# Designing a minibinder for a Deferribacter DUF3783 domain-containing protein

Target sequence, which may be one domain of the protein: MRTTKILVCGMGEIEFGALCKMCEKEKFDEPVIVFEGHKDLLVKDLLKFQPDVENKKATKERMILFNDMPQQEIIRFIETYKKYGFPKPLFCVVTEHNVEWSIEYLLSHLVKEREEVERYHRMRQKR

Starting minibinder: MEEEEDVNRDVRHIAFYIDGDTVYIFVRTEGGVRWKYVDAKDEEELREVIERFLEIFFRRRFR

The two are predicted to dock like this:
Amino acid sequence: MRTTKILVCGMGEIEFGALCKMCEKEKFDEPVIVFEGHKDLLVKDLLKFQPDVENKKATKERMILFNDMPQQEIIRFIETYKKYGFPKPLFCVVTEHNVEWSIEYLLSHLVKEREEVERYHRMRQKR
Amino acid sequence: MEEEEDVNRDVRHIAFYIDGDTVYIFVRTEGGVRWKYVDAKDEEELREVIERFLEIFFRRRFR
């Protein structure tokens, strides 16, 4: 049984289907969708097995999480993803530390960090 | 809340968000800042920025 290389949050059914077709055509590993019902599960567990859940709504935030992928493949995925015109996600790489976090904790953390840096960038643009 | 130099030692996580020509990078370490941004002038520079940050993380050195 292979460990998942691409976890995806924040996509609806149609959009995820399109992403799966992109990955098949461009020869990436098949992505695995993470639903709202998975949010309290740990990244490490979801990488091994995705349990069936009742709540299959998309998470509020969009994230693509890379696991055990070579640097060149991560870059290729990002470029391909943009070329296909998908909405902007938070890209994240699994590390020995964040693999121990729940999806919810990871997402909330990244959203706060994004808000901080975007605010800083806007203030520098406007003065 | 200034971004700092790339400090890849003890990296807790790395994530990034690309909006147009801006790459927002979120690096958490035990002793460093958590974020920075880079405005790229075109798609080629955007790729190079992403490559450099990923290379540092995976290789633990800046080139």
């Amino acid at each position: 049984m292979r460990t998942t290389k691409i976890l995806v949050c924040g996509m609806g059914e149609i959009e995820f289907g399109a992403l799966c077709k992109m990955c098949e055509k461009e020869k990436f590993d098949e992505p695995v969708i993470v639903f709202e019902g998975h949010k309290d599960l740990l990244v490490k567990d979801l990488l091994k097995f995705q349990p069936d859940v009742e709540n299959k709504k998309a998470t509020k935030e969009r994230m693509i999480l890379f696991n055990d992928m070579p640097q060149q493949e991560i870059i290729r995925f990002i470029e391909t993803y943009k070329k296909y015109g998908f909405p902007k996600p938070l890209f994240c790489v699994v590390t020995e530390h964040n693999v121990e976090w729940s999806i919810e904790y990871l997402l909330s953390h990244l959203v706060k960090e994004r808000e901080e840096v975007e605010r800083y960038h806007r203030m520098r643009q406007k003065r | 809340m200034e971004e700092e130099e790339d400090v890849n030692r003890d990296v807790r996580h790395i994530a990034f968000y690309i909006d147009g020509d801006t790459v927002y990078i979120f690096v958490r370490t035990e002793g460093g800042v958590r974020w920075k941004y880079v405005d790229a002038k075109d798609e080629e520079e955007l790729r190079e920025v992403i490559e450099r940050f990923l290379e540092i993380f995976f290789r633990r050195r800046f080139r």

All structures and outcomes here are unverified predictions from a structural model, not measurements.

## The binder's helix

The first candidate changed binder Glu51 to Leu and Leu54 to Met, and was predicted to bind more weakly. In the starting design, Glu51 made a backbone hydrogen bond to target Gln71 and touched Ile75, while Leu54 lay against target Gln71, Ile74 and Ile75. The candidate could not be placed reliably on the target, so its contacts were unknown, and neither mutation could be singled out.

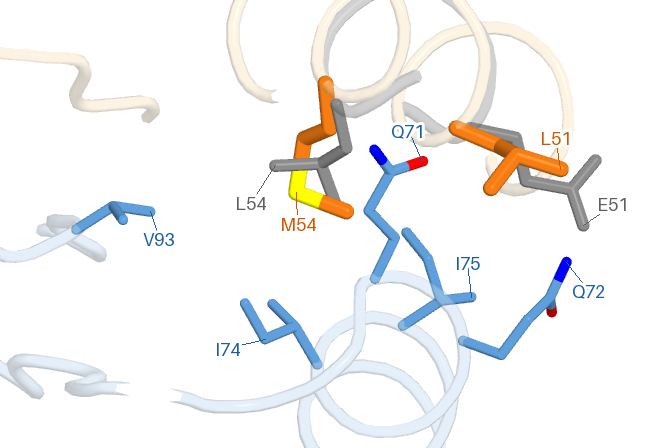
Glu51 to Leu and Leu54 to Met near target Gln71, Ile74 and Ile75, with old side chains gray, new ones orange and target residues blue. Dashes in these pictures mark polar contacts in a single prediction; the text follows the consensus of the predictions, so the two can differ.

Binder Glu43 to Met with Leu54 to Arg was disfavored by the calculation. Again the binding arrangement was uncertain. Methionine could not replace Glu43's salt bridge to target Lys82, and arginine may have suited the nonpolar target Ile74 and Ile75 poorly. The starting design remained the parent.

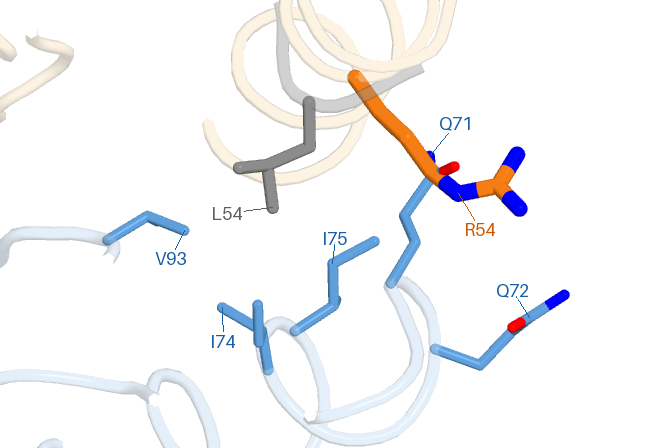
Leu54 to Arg, laid onto the parent's pose, near target Gln71, Ile74 and Ile75.

## The first strand

Binder Ile14 to Leu left predicted binding about the same and was not kept. Both residues paired with target Val93 through backbone hydrogen bonding, which does not require a particular side chain. Leucine added contact with Val93, while binder Ala15 lost touch with target Leu110.

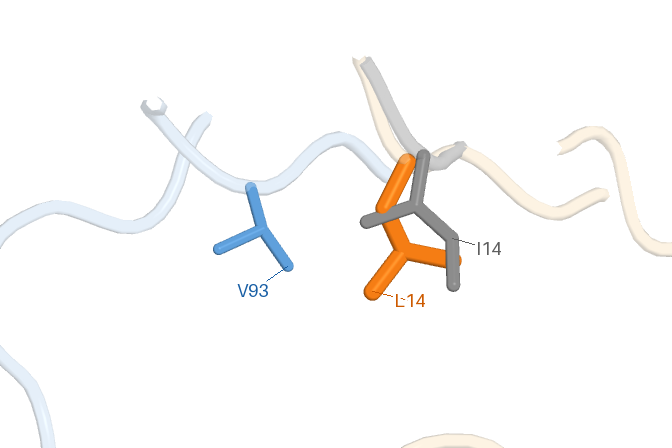
Ile14 to Leu beside target Val93.

Changing binder His13 to Tyr produced a large predicted gain. Histidine had contacted target Asn98, Trp101 and Leu110 and hydrogen-bonded to Glu113. Tyrosine kept all but the Asn98 contact, and its larger ring may have fitted better against the nonpolar Trp101 and Leu110. Nearby, binder Arg9 gained a salt bridge to target Glu96 and a backbone hydrogen bond to His97, although binder Phe16 and Arg28 lost some packing. This candidate became the parent.

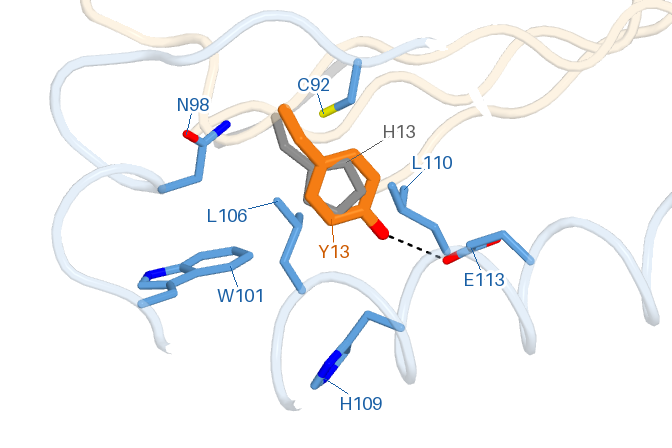
His13 to Tyr among target Asn98, Trp101, Leu110 and Glu113.

## The sheet and the target's C-terminal helix

With binder Tyr24 to Met, predicted binding was much weaker. On the second strand, tyrosine had rested against target Val117, Glu118 and His121, and hydrogen-bonded to His121. Methionine retained the first two contacts but lost His121 entirely, suggesting that the ring's reach and its hydroxyl mattered.

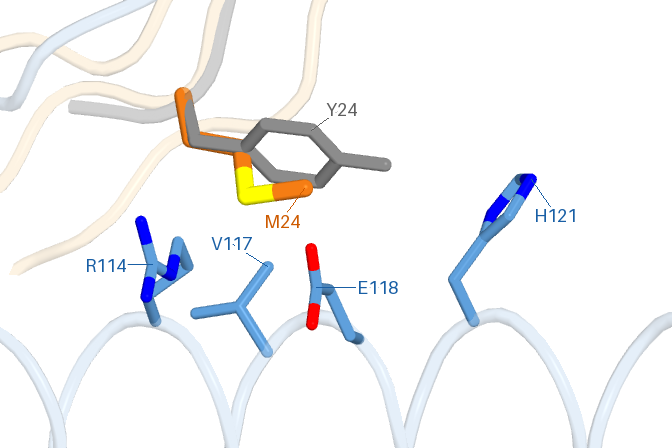
Tyr24 to Met beside target Val117, Glu118 and His121.

Binder Asp39 to Leu, on the third strand, gave a predicted loss. Aspartate had only grazed target His121, and leucine found no consistent partner. The salt bridge from binder Arg9 to target Glu96 also disappeared, but the local contacts offered little explanation.

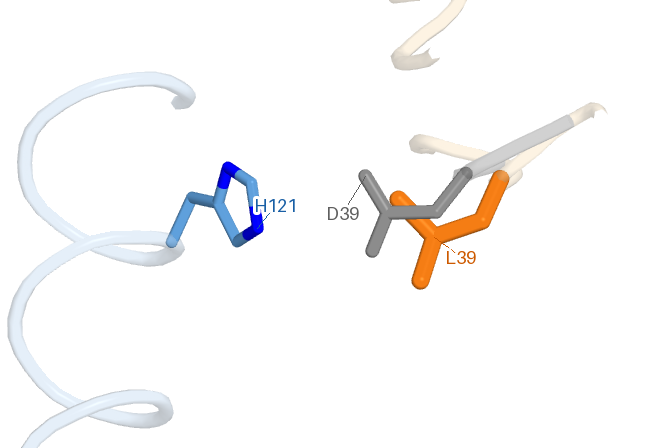
Asp39 to Leu near target His121.

A candidate combining binder Phe16 to Tyr with Asp39 to Thr was predicted to bind more weakly. Tyr16 preserved the backbone pairing with target Phe91 and added packing against it, while binder Ile18 lost its contact there. Thr39 gave up the marginal contact with target His121. This pair alone could not show which mutation was responsible.

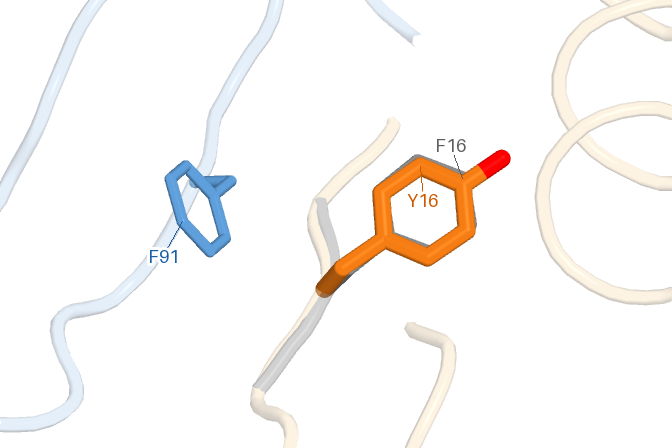
Phe16 to Tyr beside target Phe91.

The calculation disfavored binder Ala15 to Val together with Tyr17 to Trp. Valine kept target Leu110 but exchanged Cys92 for Leu90. Tryptophan kept target Leu90 and Arg114, left Lys88 and Pro89, and reached Val117 and Glu118, hydrogen-bonding to the latter. Two larger side chains beside Leu90 may have disturbed the strand's fit.

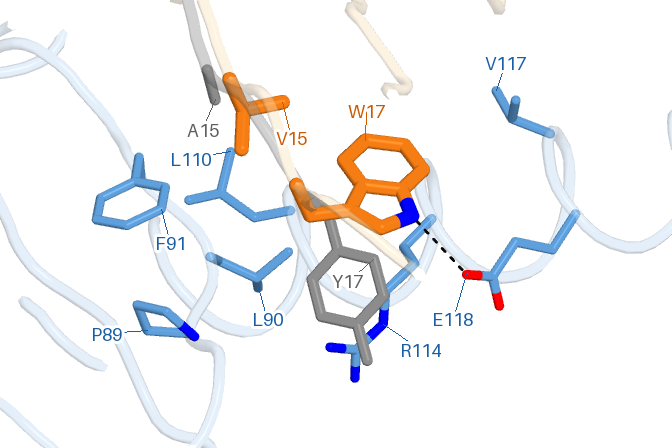
Ala15 to Val and Tyr17 to Trp near target Pro89, Leu90, Leu110, Arg114 and Glu118.

Binder Phe26 to Tyr led to a large predicted loss. Both rings lay against target Glu113, Arg114 and Val117, but the added hydroxyl gained no hydrogen bond to the target, and binder Tyr13 lost its bond to Glu113. One possible reason was the cost of enclosing a polar group without a partner.

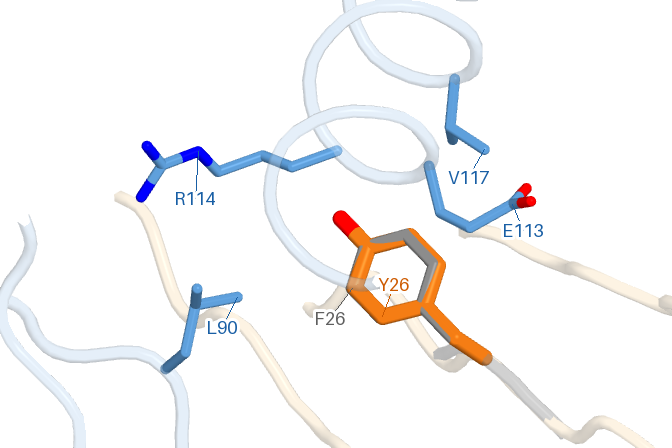
Phe26 to Tyr beside target Glu113, Arg114 and Val117.

## The helix and the first strand side by side

Predicted binding was much weaker after binder Glu43 to Asp and Phe58 to Met. Aspartate preserved the salt bridge to target Lys82. Phe58 had covered target Pro70, Gln71 and Ile74, whereas methionine touched only Ile74, and neighboring binder Phe57 lost target Val93 and Thr95. This pointed toward the missing ring, although the two mutations were not separated.

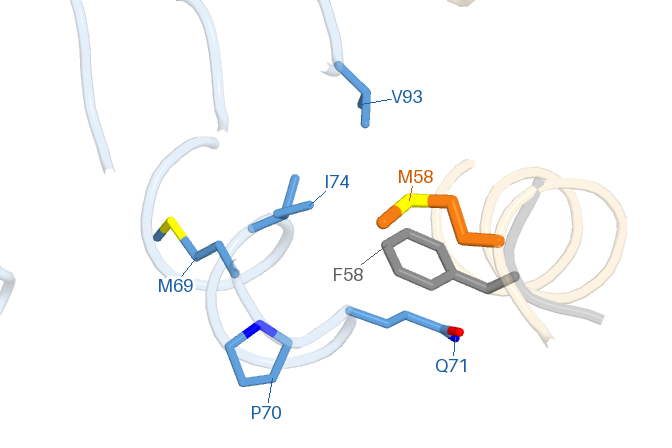
Phe58 to Met near target Pro70, Gln71, Ile74 and Val93.

On its own, binder Phe16 to Tyr was predicted to bind more weakly. Backbone pairing with target Phe91 persisted and packing against it appeared, so the contacts did not explain the loss. This mutation could have accounted for the earlier result with Asp39 to Thr.

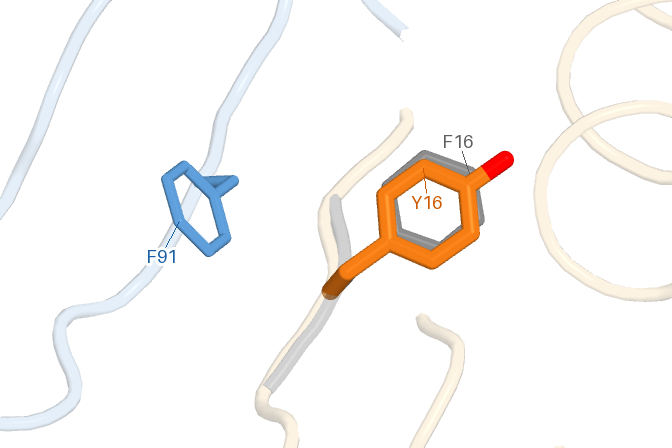
Phe16 to Tyr, as a single mutation, beside target Phe91.

Binder Arg12 to Glu with Ile50 to Leu was favored by the calculation. Glu12 retained backbone hydrogen bonds to target Thr95 and Asn98 and contact with His97, and also reached Trp101. Ile50 had touched target Ile78, whereas leucine spanned Ile75 and Ile78, plausibly covering that nonpolar patch better. Either mutation could have supplied the gain, which came despite binder Tyr13 losing its hydrogen bond to target Glu113. Both were carried into the new parent.

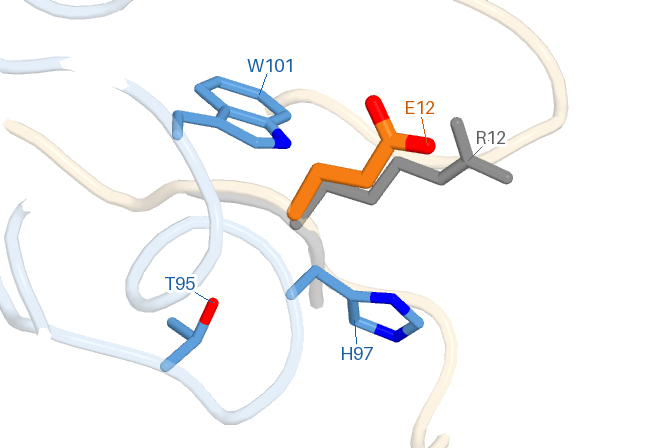
Arg12 to Glu near target Thr95, His97 and Trp101.

## Around the paired strands and the helix edge

Binder Tyr17 to Trp, now alone, was strongly disfavored by the calculation. Tryptophan kept tyrosine's contacts with target Lys88, Pro89, Leu90 and Arg114 and added packing and a hydrogen bond with Glu118, while binder Ile18 lost target Lys82. The new bond had now accompanied a predicted loss twice, perhaps because the bulkier ring fitted poorly.

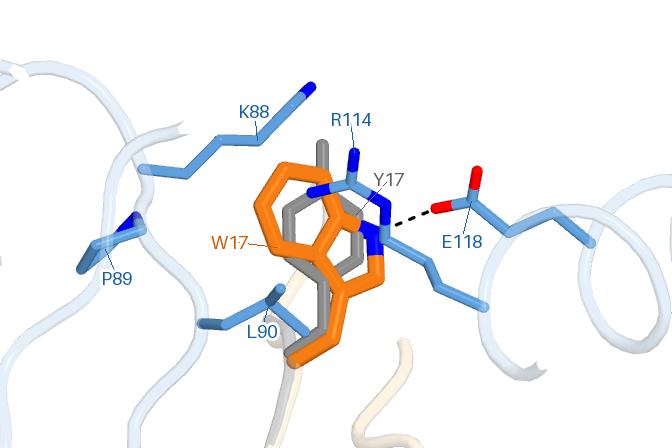
Tyr17 to Trp among target Lys88, Pro89, Leu90, Arg114 and Glu118.

For binder Phe16 to Ile, the outcome was a predicted loss. Backbone pairing with target Phe91 survived, but binder Tyr17, Ile18 and Thr22 lost contact with target Pro89, Lys82 and His121, respectively, while other contacts formed. With tyrosine also disfavored, the site seemed to prefer a flat ring without a polar tip.

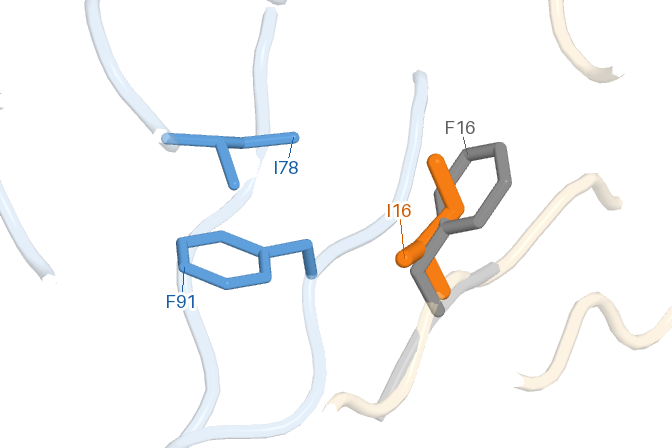
Phe16 to Ile near target Ile78 and Phe91.

Binder Glu55 to Gln made no clear difference to predicted binding and was not adopted. Both side chains merely brushed target Gln71, so the charge on this helix position appeared unimportant.

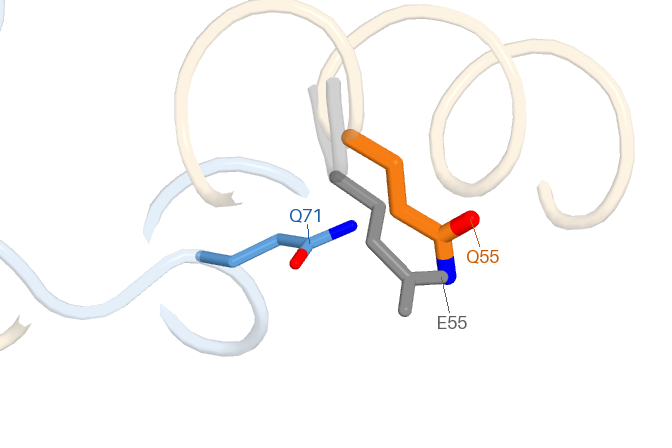
Glu55 to Gln near target Gln71.

Pairing binder Ala15 to Val with Phe16 to Ile weakened predicted binding. Valine added target Leu90 to alanine's contacts with Cys92 and Leu110, and Ile16 stayed paired with target Phe91. Binder Tyr17 and Thr22 again lost target Pro89 and His121. Valine evidently did not rescue the isoleucine mutation.

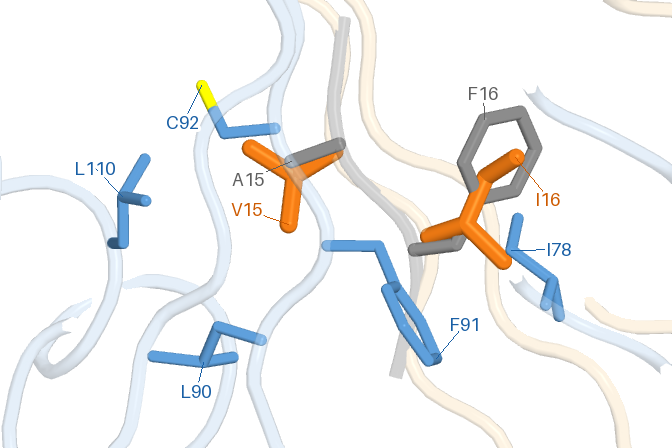
Ala15 to Val and Phe16 to Ile near target Leu90, Phe91, Cys92 and Leu110.

Binder Ala15 to Val by itself also yielded a predicted loss. It again added target Leu90 while keeping Cys92 and Leu110, with no changes elsewhere. The space probably suited alanine's methyl group better than a branched side chain.

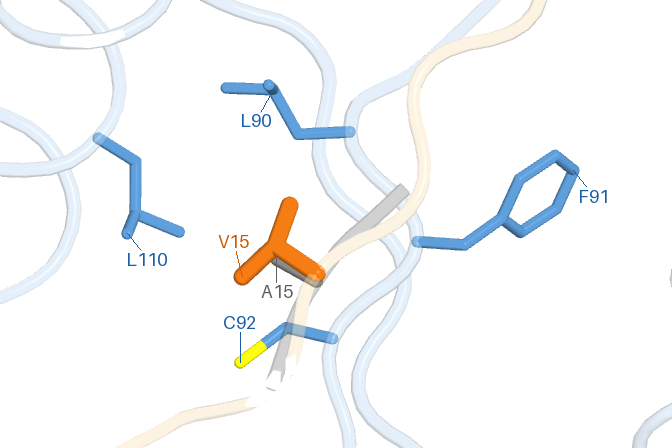
Ala15 to Val among target Leu90, Cys92 and Leu110.

The candidate with binder Ala15 to Val and Phe26 to Val was predicted to bind much more weakly. Val15 touched target Leu90 and Leu110 but lost Cys92. Val26 reached only target Glu113, giving up Arg114 and Val117. Since Val15 alone had cost less, removing the ring probably deepened the loss.

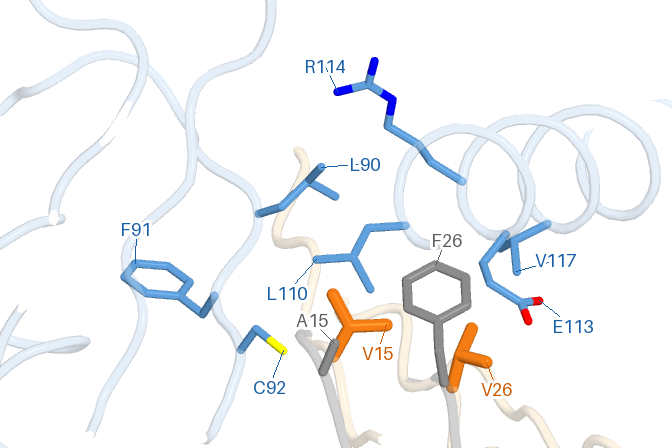
Ala15 to Val and Phe26 to Val near target Leu90, Leu110, Glu113, Arg114 and Val117.

Predicted binding was essentially unchanged by binder Glu55 to Gly, and the parent was retained. Contact with target Gln71 remained marginal. As with glutamine, the result suggested that this side chain contributed little.

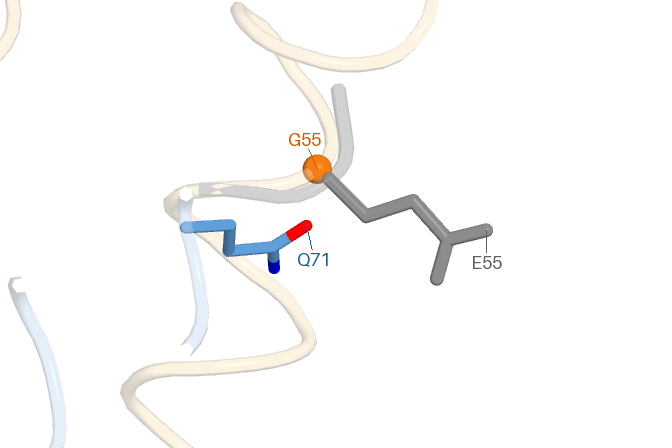
Glu55 to Gly near target Gln71.

## What this target wants from a binder

The best design carried Arg12 to Glu, His13 to Tyr and Ile50 to Leu, and was predicted to bind much more tightly than the start.

Final sequence: MEEEEDVNRDVEYIAFYIDGDTVYIFVRTEGGVRWKYVDAKDEEELREVLERFLEIFFRRRFR

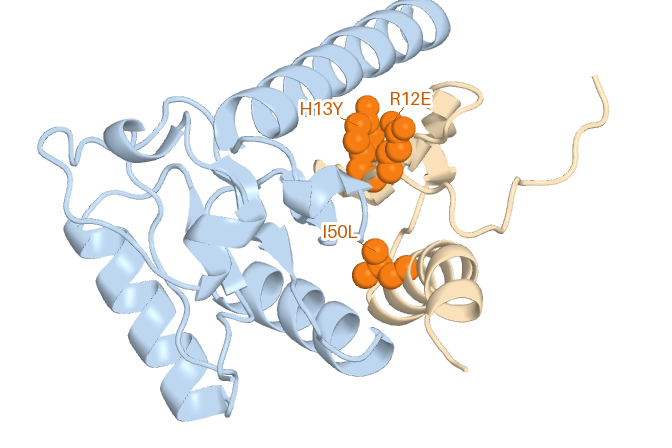
The final complex, with the target pale blue, the binder pale orange and side chains that differ from the start as orange spheres.

The predictions favored a binder strand paired through positions 14 and 16 with target Val93 and Phe91. Along it, they preferred Tyr13 against target Trp101 and Leu110, a small Ala15 against Cys92 and Leu110, Phe16, and Tyr17 beside Leu90. On the next strand, they favored binder Tyr24 reaching target His121 and Phe26 covering Arg114 and Val117.

On the binder's helix, the favored design placed nonpolar Leu50, Leu54 and Phe58 over target Ile74, Ile75 and Ile78, although these positions were only changed in pairs, and Leu50 was favored only together with Glu12. Binder position 55 tolerated both replacements, and position 14 accepted leucine.

The calculations argued against more bulk at binder positions 15 and 17, an added hydroxyl at 16 or 26, removal of the rings at 16, 24, 26 and probably 58, and leucine in place of Asp39. An extra contact or hydrogen bond was not enough to make predicted binding stronger.